Editing a minibinder against a bacterial GDSL-family lipolytic protein

The target is a bacterial lipolytic protein of the GDSL family: MAENEKPVLLALGDSLTAGYGLDMGKAWPEQVQEMLQKDGYDMRVVNAGVSGDTSAGGLARLDWALQDKPAYAVVALGANDMLRGLAPETMQRNLEAILTRLEQQGVCALLAGMHAAPNLGRDYVQRFNAVFPRLAEKHGAYFYPFLLQDVAAESDLNLGDGIHPNEAGARIIAERLYPLIEKMIKQGCPAR

The starting binder has 63 residues: VKSPDSYYQRIARRKDGTLLQVKYKATNESYTVPVPVTIRYEGKVYKVKMSVKEIDELLKKFQ

This is the structural model for those sequences.
Amino acid sequence: MAENEKPVLLALGDSLTAGYGLDMGKAWPEQVQEMLQKDGYDMRVVNAGVSGDTSAGGLARLDWALQDKPAYAVVALGANDMLRGLAPETMQRNLEAILTRLEQQGVCALLAGMHAAPNLGRDYVQRFNAVFPRLAEKHGAYFYPFLLQDVAAESDLNLGDGIHPNEAGARIIAERLYPLIEKMIKQGCPAR
Amino acid sequence: VKSPDSYYQRIARRKDGTLLQVKYKATNESYTVPVPVTIRYEGKVYKVKMSVKEIDELLKKFQ
């Protein structure tokens, strides 16, 4: 089977997906591809992480990312919206546009959520954190609530900046996502 | 033992909206050893060989 005819899983994200500060091949999408290969899935995982991208940045490049005609996508954006203090409602509109476009193209989506830093104030945190489960439910996407679950704030799992995962942290991210990714591959898109 | 192939889509943006889009397949050796790279720039597609180090430098300089 020709390599370009394999089903594609697109990882659409920011620096956490691109693998900022990691050696090549060590980011969570590449580790997911390794897991898929070990389990006998004949697929390509495409790392489309772009450091610094907000939800708007991801939306702006979505059509280019979709030229590989993925069957599946993991959407992992929002951290830079939070770090820049952008309105959660603006992020919600951008992520909804992304999910709608994926639906229109027949792409099965997994939304990997983000949690706002607690020090941003209770109102912002509640509005920001609510975006992800709301969109996953509305659009029938697979949902992983917090990309950095069990990694955030763990010094042994992050680079010296305390924000970006090291290789071990990226492994944990991949391990937590993998059961949902495998479920999506086996079961296809959720009904409606 | 060889590392598995990894697949990348990368992009650099200029302030005027001009995009440089790069796609490639790479292994750990590709950081210094050139690999086939597809570049899209202003609607045209170019197929060249570049190491990942050179791709990093190109994207940085483009901005």

The site centres on a target strand, Arg44 to Gly49, and a nearby helix carrying Arg61, Trp64, Ala65 and Asp68. The binder's first strand pairs with the target strand through backbone hydrogen bonds to Asn47. All structures and binding effects here are computed estimates, and none has been measured.

Each design is compared with the parent sequence, meaning the best so far, and its edits carry forward only if it ranks higher. Edited residues always belong to the binder, and the residues they touch belong to the target.

In which direction does K23L push binding, given that Lys23 rests against Trp64 and forms a salt bridge with Asp68? Downward, in the prediction, and the binder's placement becomes uncertain. Leucine preserves some of lysine's greasy stem but probably cannot make up for the missing charge.

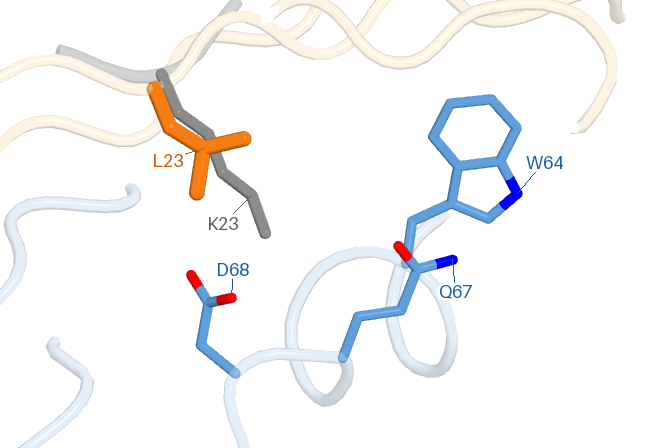
K23L near target Trp64, Gln67 and Asp68, with the old side chain gray, the new one orange and target residues blue. Here and below, any dashes link polar atoms that lie close in one sampled model; the text goes by what most predictions agree on, which may be fewer bonds.

Tyr8 lies against Glu30 and Asn47, while Arg13 pairs with Asp53 and hydrogen-bonds to the Gly57 backbone. Is Y8Q with R13E enhancing, neutral or detrimental? It is predicted to be strongly detrimental, leaving no reliable bound arrangement. Losing the ring and placing an acid beside Asp53 could both contribute.

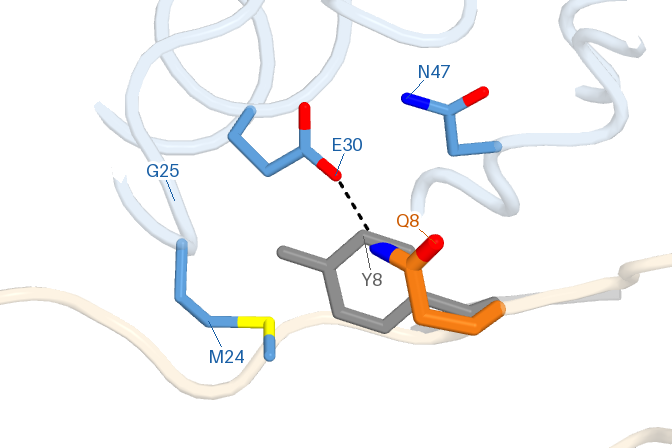
Y8Q near target Met24, Glu30 and Asn47.

Gln9 sits among Val46, Ala48, Trp64 and Ala65, hydrogen-bonding to Asp68 and the Ala65 backbone, and Gln21 touches Trp64. Does binding get better or worse with Q9K and Q21P? Much worse, the prediction says, with no dependable placement. Lysine may fit this partly nonpolar spot poorly, and proline may disrupt the binder's second strand.

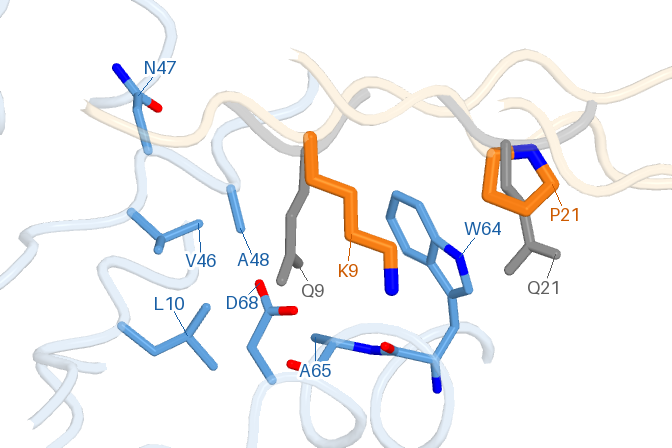
Q9K and Q21P laid onto the earlier design's pose, near target Val46, Trp64 and Asp68.

Tyr31, in a loop, only grazes Met24. Does Y31K make a better binder? No, the two are predicted to be on par, so the parent sequence stays. Lysine leans more fully on Met24, but that contact appears to count for little.

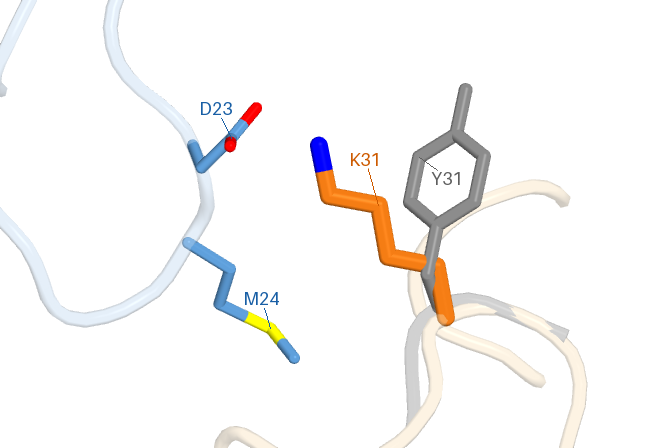
Y31K near target Asp23 and Met24.

Lys25 lies against Glu3 and forms a salt bridge with it. Should we expect K25F to improve binding? No, expect a large decline. The modelled complex becomes uncertain, plausibly because a neutral ring cannot complement the acid.

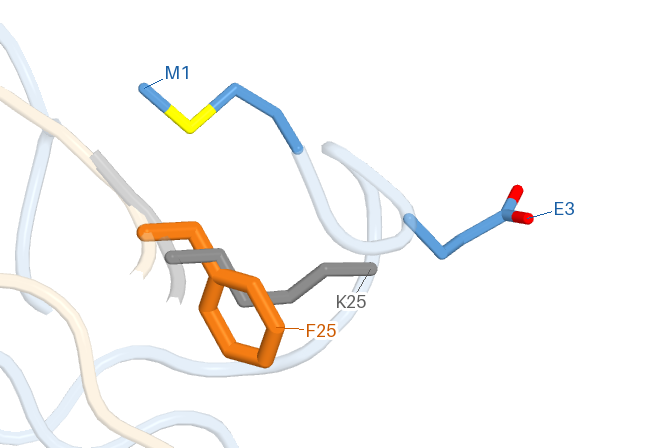
K25F near target Met1 and Glu3.

Tyr7 touches Glu3, Arg44 and Val46 and hydrogen-bonds to Glu3, while Tyr8 meets Glu30 and Asn47. What is the outcome of Y7F with Y8N? A large predicted reduction, without a trustworthy placement. The lost hydroxyl at position 7, the lost ring at 8, or both may be responsible.

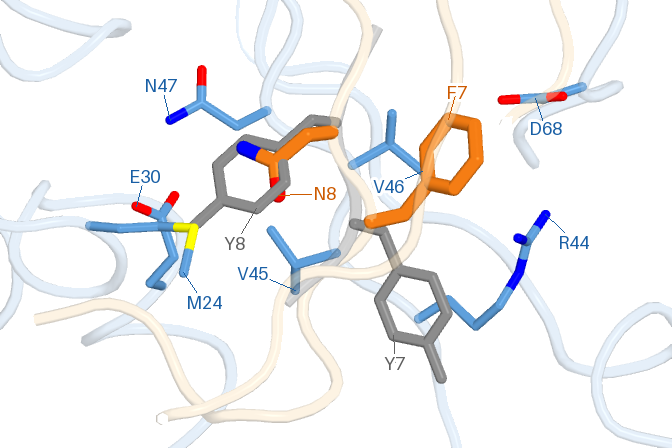
Y7F and Y8N laid onto the earlier design's pose, near target Glu30, Arg44, Val46 and Asn47.

Which way does Q9V push binding, replacing the glutamine that reaches from Val46 across to Ala65 and Asp68? Sharply downward, as computed, and the binder finds no clear seat. Valine suits strands but may be too short to span the gap to the target helix.

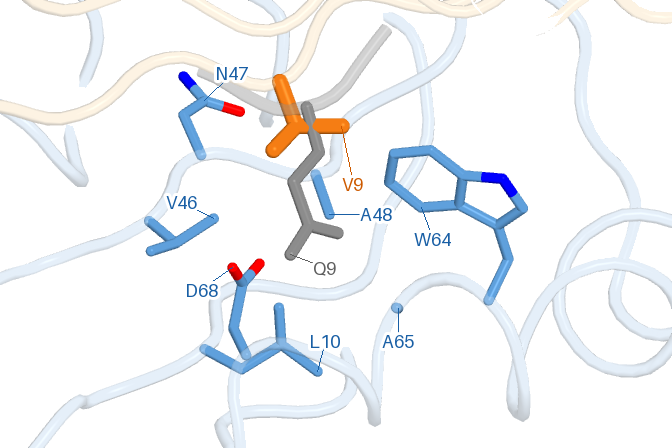
Q9V near target Val46, Ala48, Ala65 and Asp68.

Asn28 sits in a loop and just brushes Met24. Is N28P enhancing, neutral or detrimental? Enhancing, by prediction, and it joins the parent sequence. Proline's contact is equally faint, so the benefit may come from stiffening the loop.

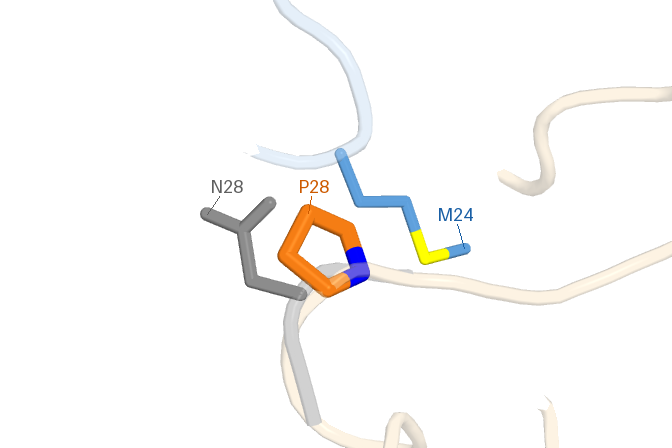
N28P near target Met24.

Gln9 still bridges the target's strand and helix, and Arg40 touches Trp64 and hydrogen-bonds to Gln67. Is binding better or worse with Q9K and R40F? The prediction is far worse, with no settled arrangement. Both designs containing Lys9 fare badly, which casts suspicion on it, though neither tests it alone.

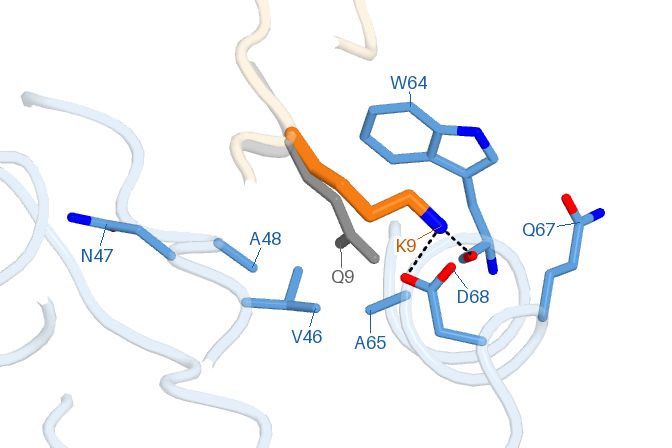
Q9K near target Val46, Trp64, Gln67 and Asp68.

Asp5 makes a backbone hydrogen bond to Gln33, and Pro28 skims Met24. Does D5H with P28Y beat the parent sequence? No, it is predicted to bind more poorly. Both contacts persist, while binder Tyr7 gains target Val45 and binder Tyr8 loses target Met24. Giving up proline's rigidity is one possible cause.

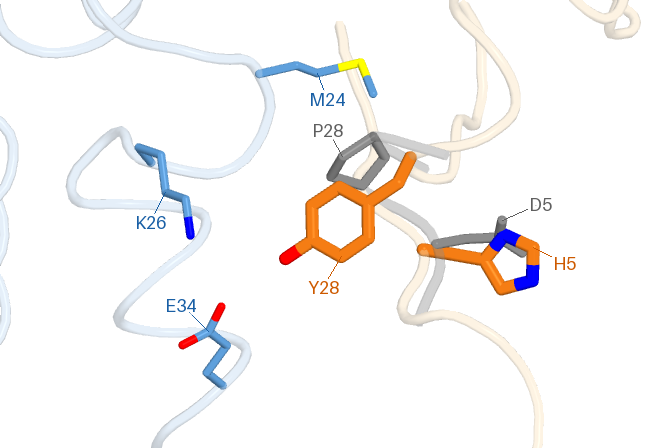
D5H and P28Y near target Met24, Lys26 and Glu34.

Tyr8 now touches Met24, Glu30 and Asn47 and hydrogen-bonds to Glu30, while Gln9 holds Ala65 and Asp68. Should Y8L with Q9L improve binding? No, expect a steep decline and an uncertain complex. Hydrophobicity alone seems insufficient here, though the two edits cannot be separated.

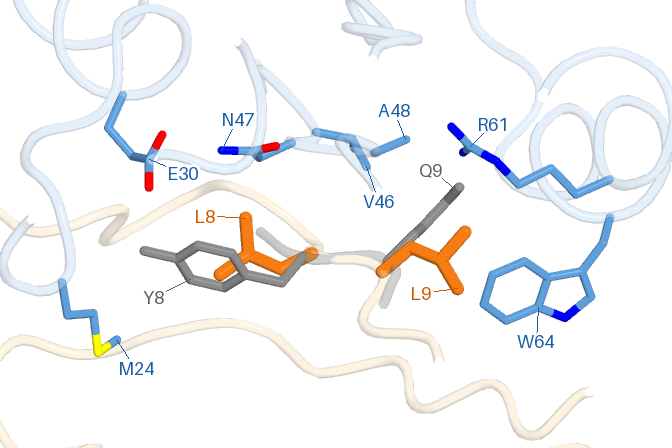
Y8L and Q9L laid onto the earlier design's pose, near target Met24, Glu30, Val46 and Trp64.

What comes of Q9M with Q21M, which replace the glutamine bonded to Ala65 and Asp68 and the one resting on Trp64? A predicted improvement, and both edits are kept. Met9 touches Val46, Ala48 and Ala65 and retains the backbone pairing with Asn47. Met21 stays on Trp64, although binder Lys23 loses its hold on that residue. The side-chain hydrogen bonds of Gln9 appear dispensable, perhaps because a long, flexible chain fills the space well.

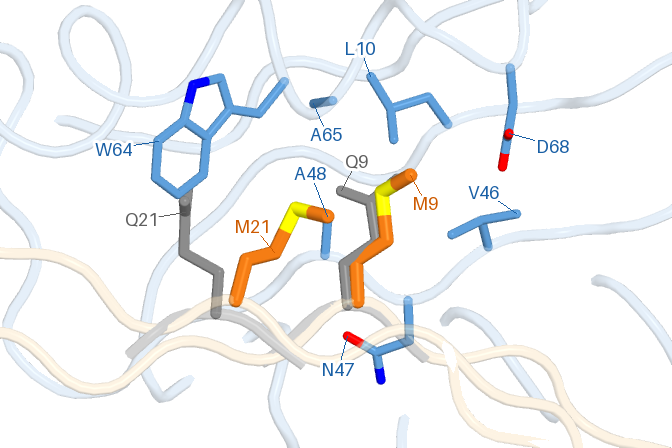
Q9M and Q21M near target Val46, Ala48, Trp64 and Ala65.

Thr27 makes only glancing contact with Met24. In which direction does T27M move binding? Far downward in the prediction, with no reliable placement. The contacts do not explain this, although threonine may help shape its loop.

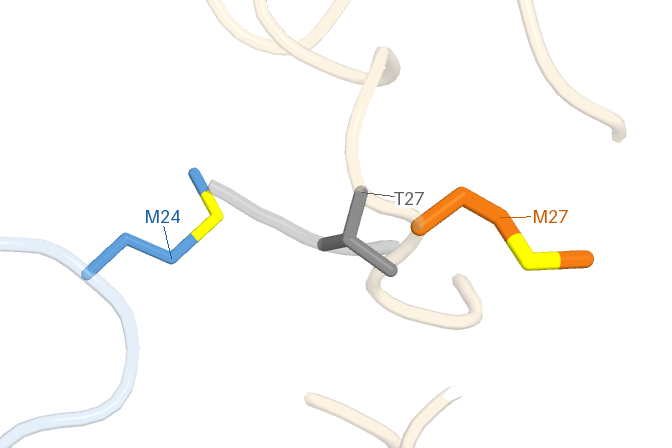
T27M near target Met24.

Tyr7 hydrogen-bonds to Glu3, and Lys23 pairs with Asp68. How should we classify Y7F with K23R? As detrimental to predicted binding. Phe7 keeps the packing but loses the bond to Glu3. Arg23 keeps the salt bridge and touches Gln67, but approaches the positively charged Arg44. Either the lost bond or the repulsion could be the cost.

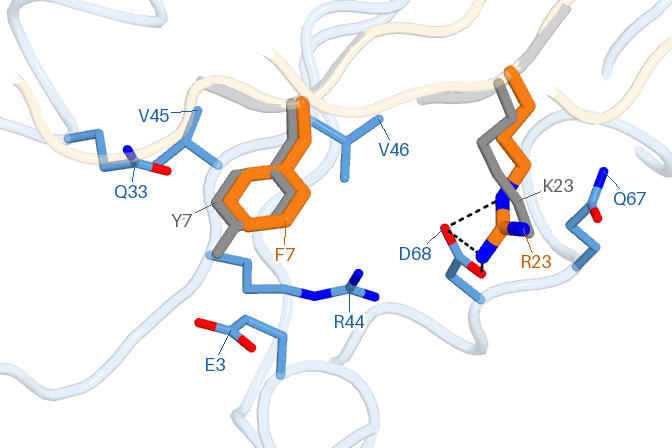
Y7F and K23R near target Glu3, Arg44, Gln67 and Asp68.

Ile11 presses against Val50 and Arg61, and Met21 against Trp64. Does binding get better or worse with I11A and M21Q? Much better, according to the prediction, and this becomes the parent sequence. Ala11 touches only Val50, while the restored Gln21 reaches Arg61 and Trp64. Binder Met9 trades target Val46 for Arg61, and binder Lys23 regains target Trp64. A smaller residue at 11 may let its neighbours settle against the helix, but the edits share the credit.

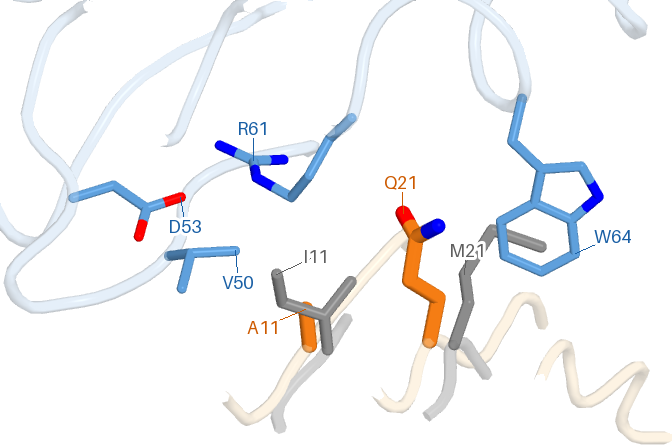
I11A and M21Q near target Val50, Arg61 and Trp64.

Tyr8 lies against Met24, Glu30 and Asn47, hydrogen-bonding to Glu30 and the Gly25 backbone. Is the Y8K design a better binder? No, it is predicted to be far poorer. Lys8 exchanges all of that for a hydrogen bond to the Ala18 backbone. Binder Ser6 picks up target Glu30, and binder Ala26 replaces Val52 against target Met24, but these shifts apparently cannot compensate for the tyrosine.

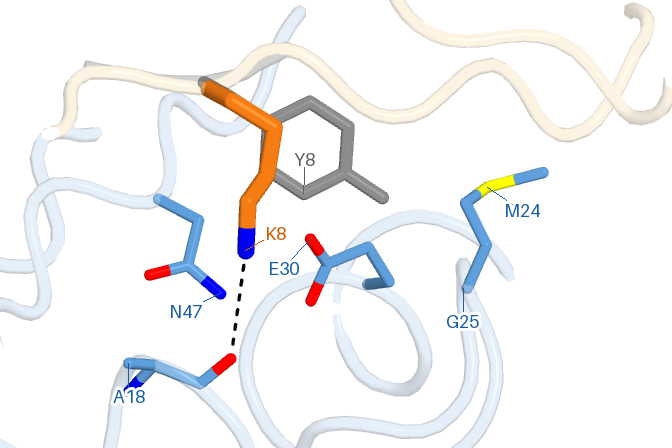
Y8K near target Ala18, Met24, Gly25, Glu30 and Asn47.

Arg10 scarcely reaches Val50, and Ile39 only brushes Trp64. Should we expect a gain from R10F with I39M? No, expect a decline. Phe10 meets Ala18, Asn47 and Gly49, while Met39 makes no consistent contact. Binder Met9 shifts from target Arg61 back to Val46, and binder Lys23 loses its bond to the target's Trp64 backbone. A looser fit along the helix may outweigh the new packing.

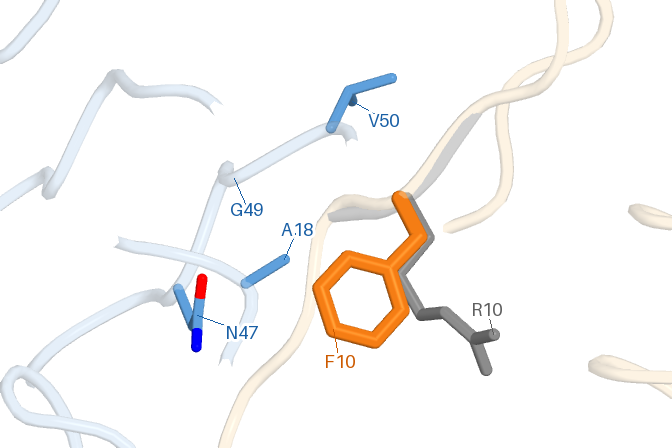
R10F near target Ala18, Asn47, Gly49 and Val50.

What is the outcome of P28S, where proline lightly touches Met24? A reduction in predicted binding. Serine touches just as lightly, and binder Ala26 gains contact with target Met24. This fits the idea that proline helps through loop shape.

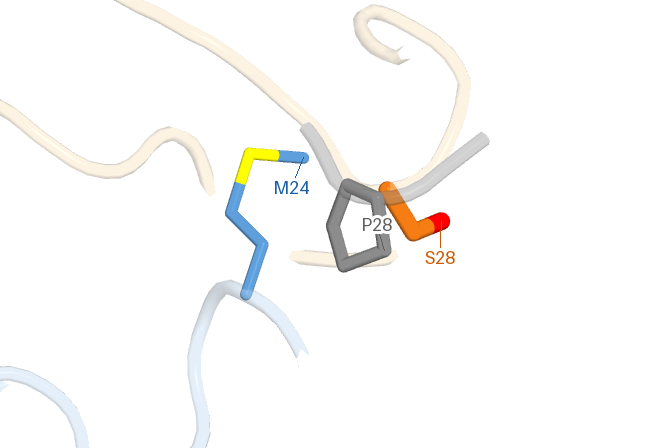
P28S near target Met24.

The best design carries Q9M, I11A and N28P and is predicted to bind far better than the start: VKSPDSYYMRAARRKDGTLLQVKYKATPESYTVPVPVTIRYEGKVYKVKMSVKEIDELLKKFQ

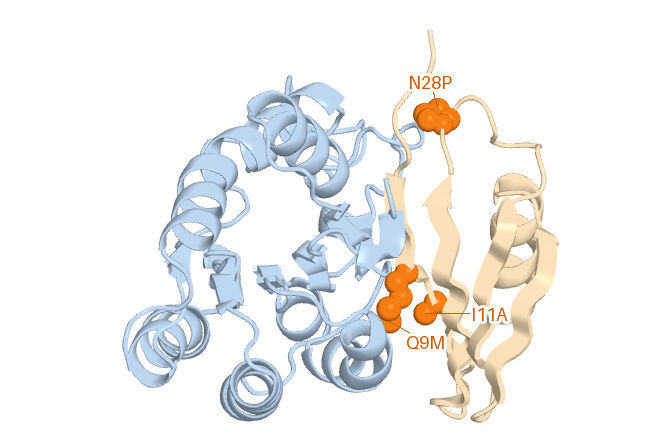
The final complex, with the target pale blue, the binder pale orange and side chains that differ from the start as orange spheres.

The predictions favor a binder strand that pairs with target Asn47 through the backbones of positions 7 and 9. They favor tyrosines at 7 and 8, whose rings pack and whose hydroxyls can reach target Glu3 and Glu30. Position 9 suits a long, uncharged side chain such as methionine, and a small Ala11 combined with Gln21 suits the surface around target Val50, Arg61 and Trp64.

Around this core, binder Arg13, Lys23 and Lys25 complement target Asp53, Asp68 and Glu3, respectively, and the binder's loop does best with Thr27 and Pro28 despite their faint contacts. The predictions argue against removing those charges, replacing Tyr8, shortening position 9, or adding bulk simply to make more contact.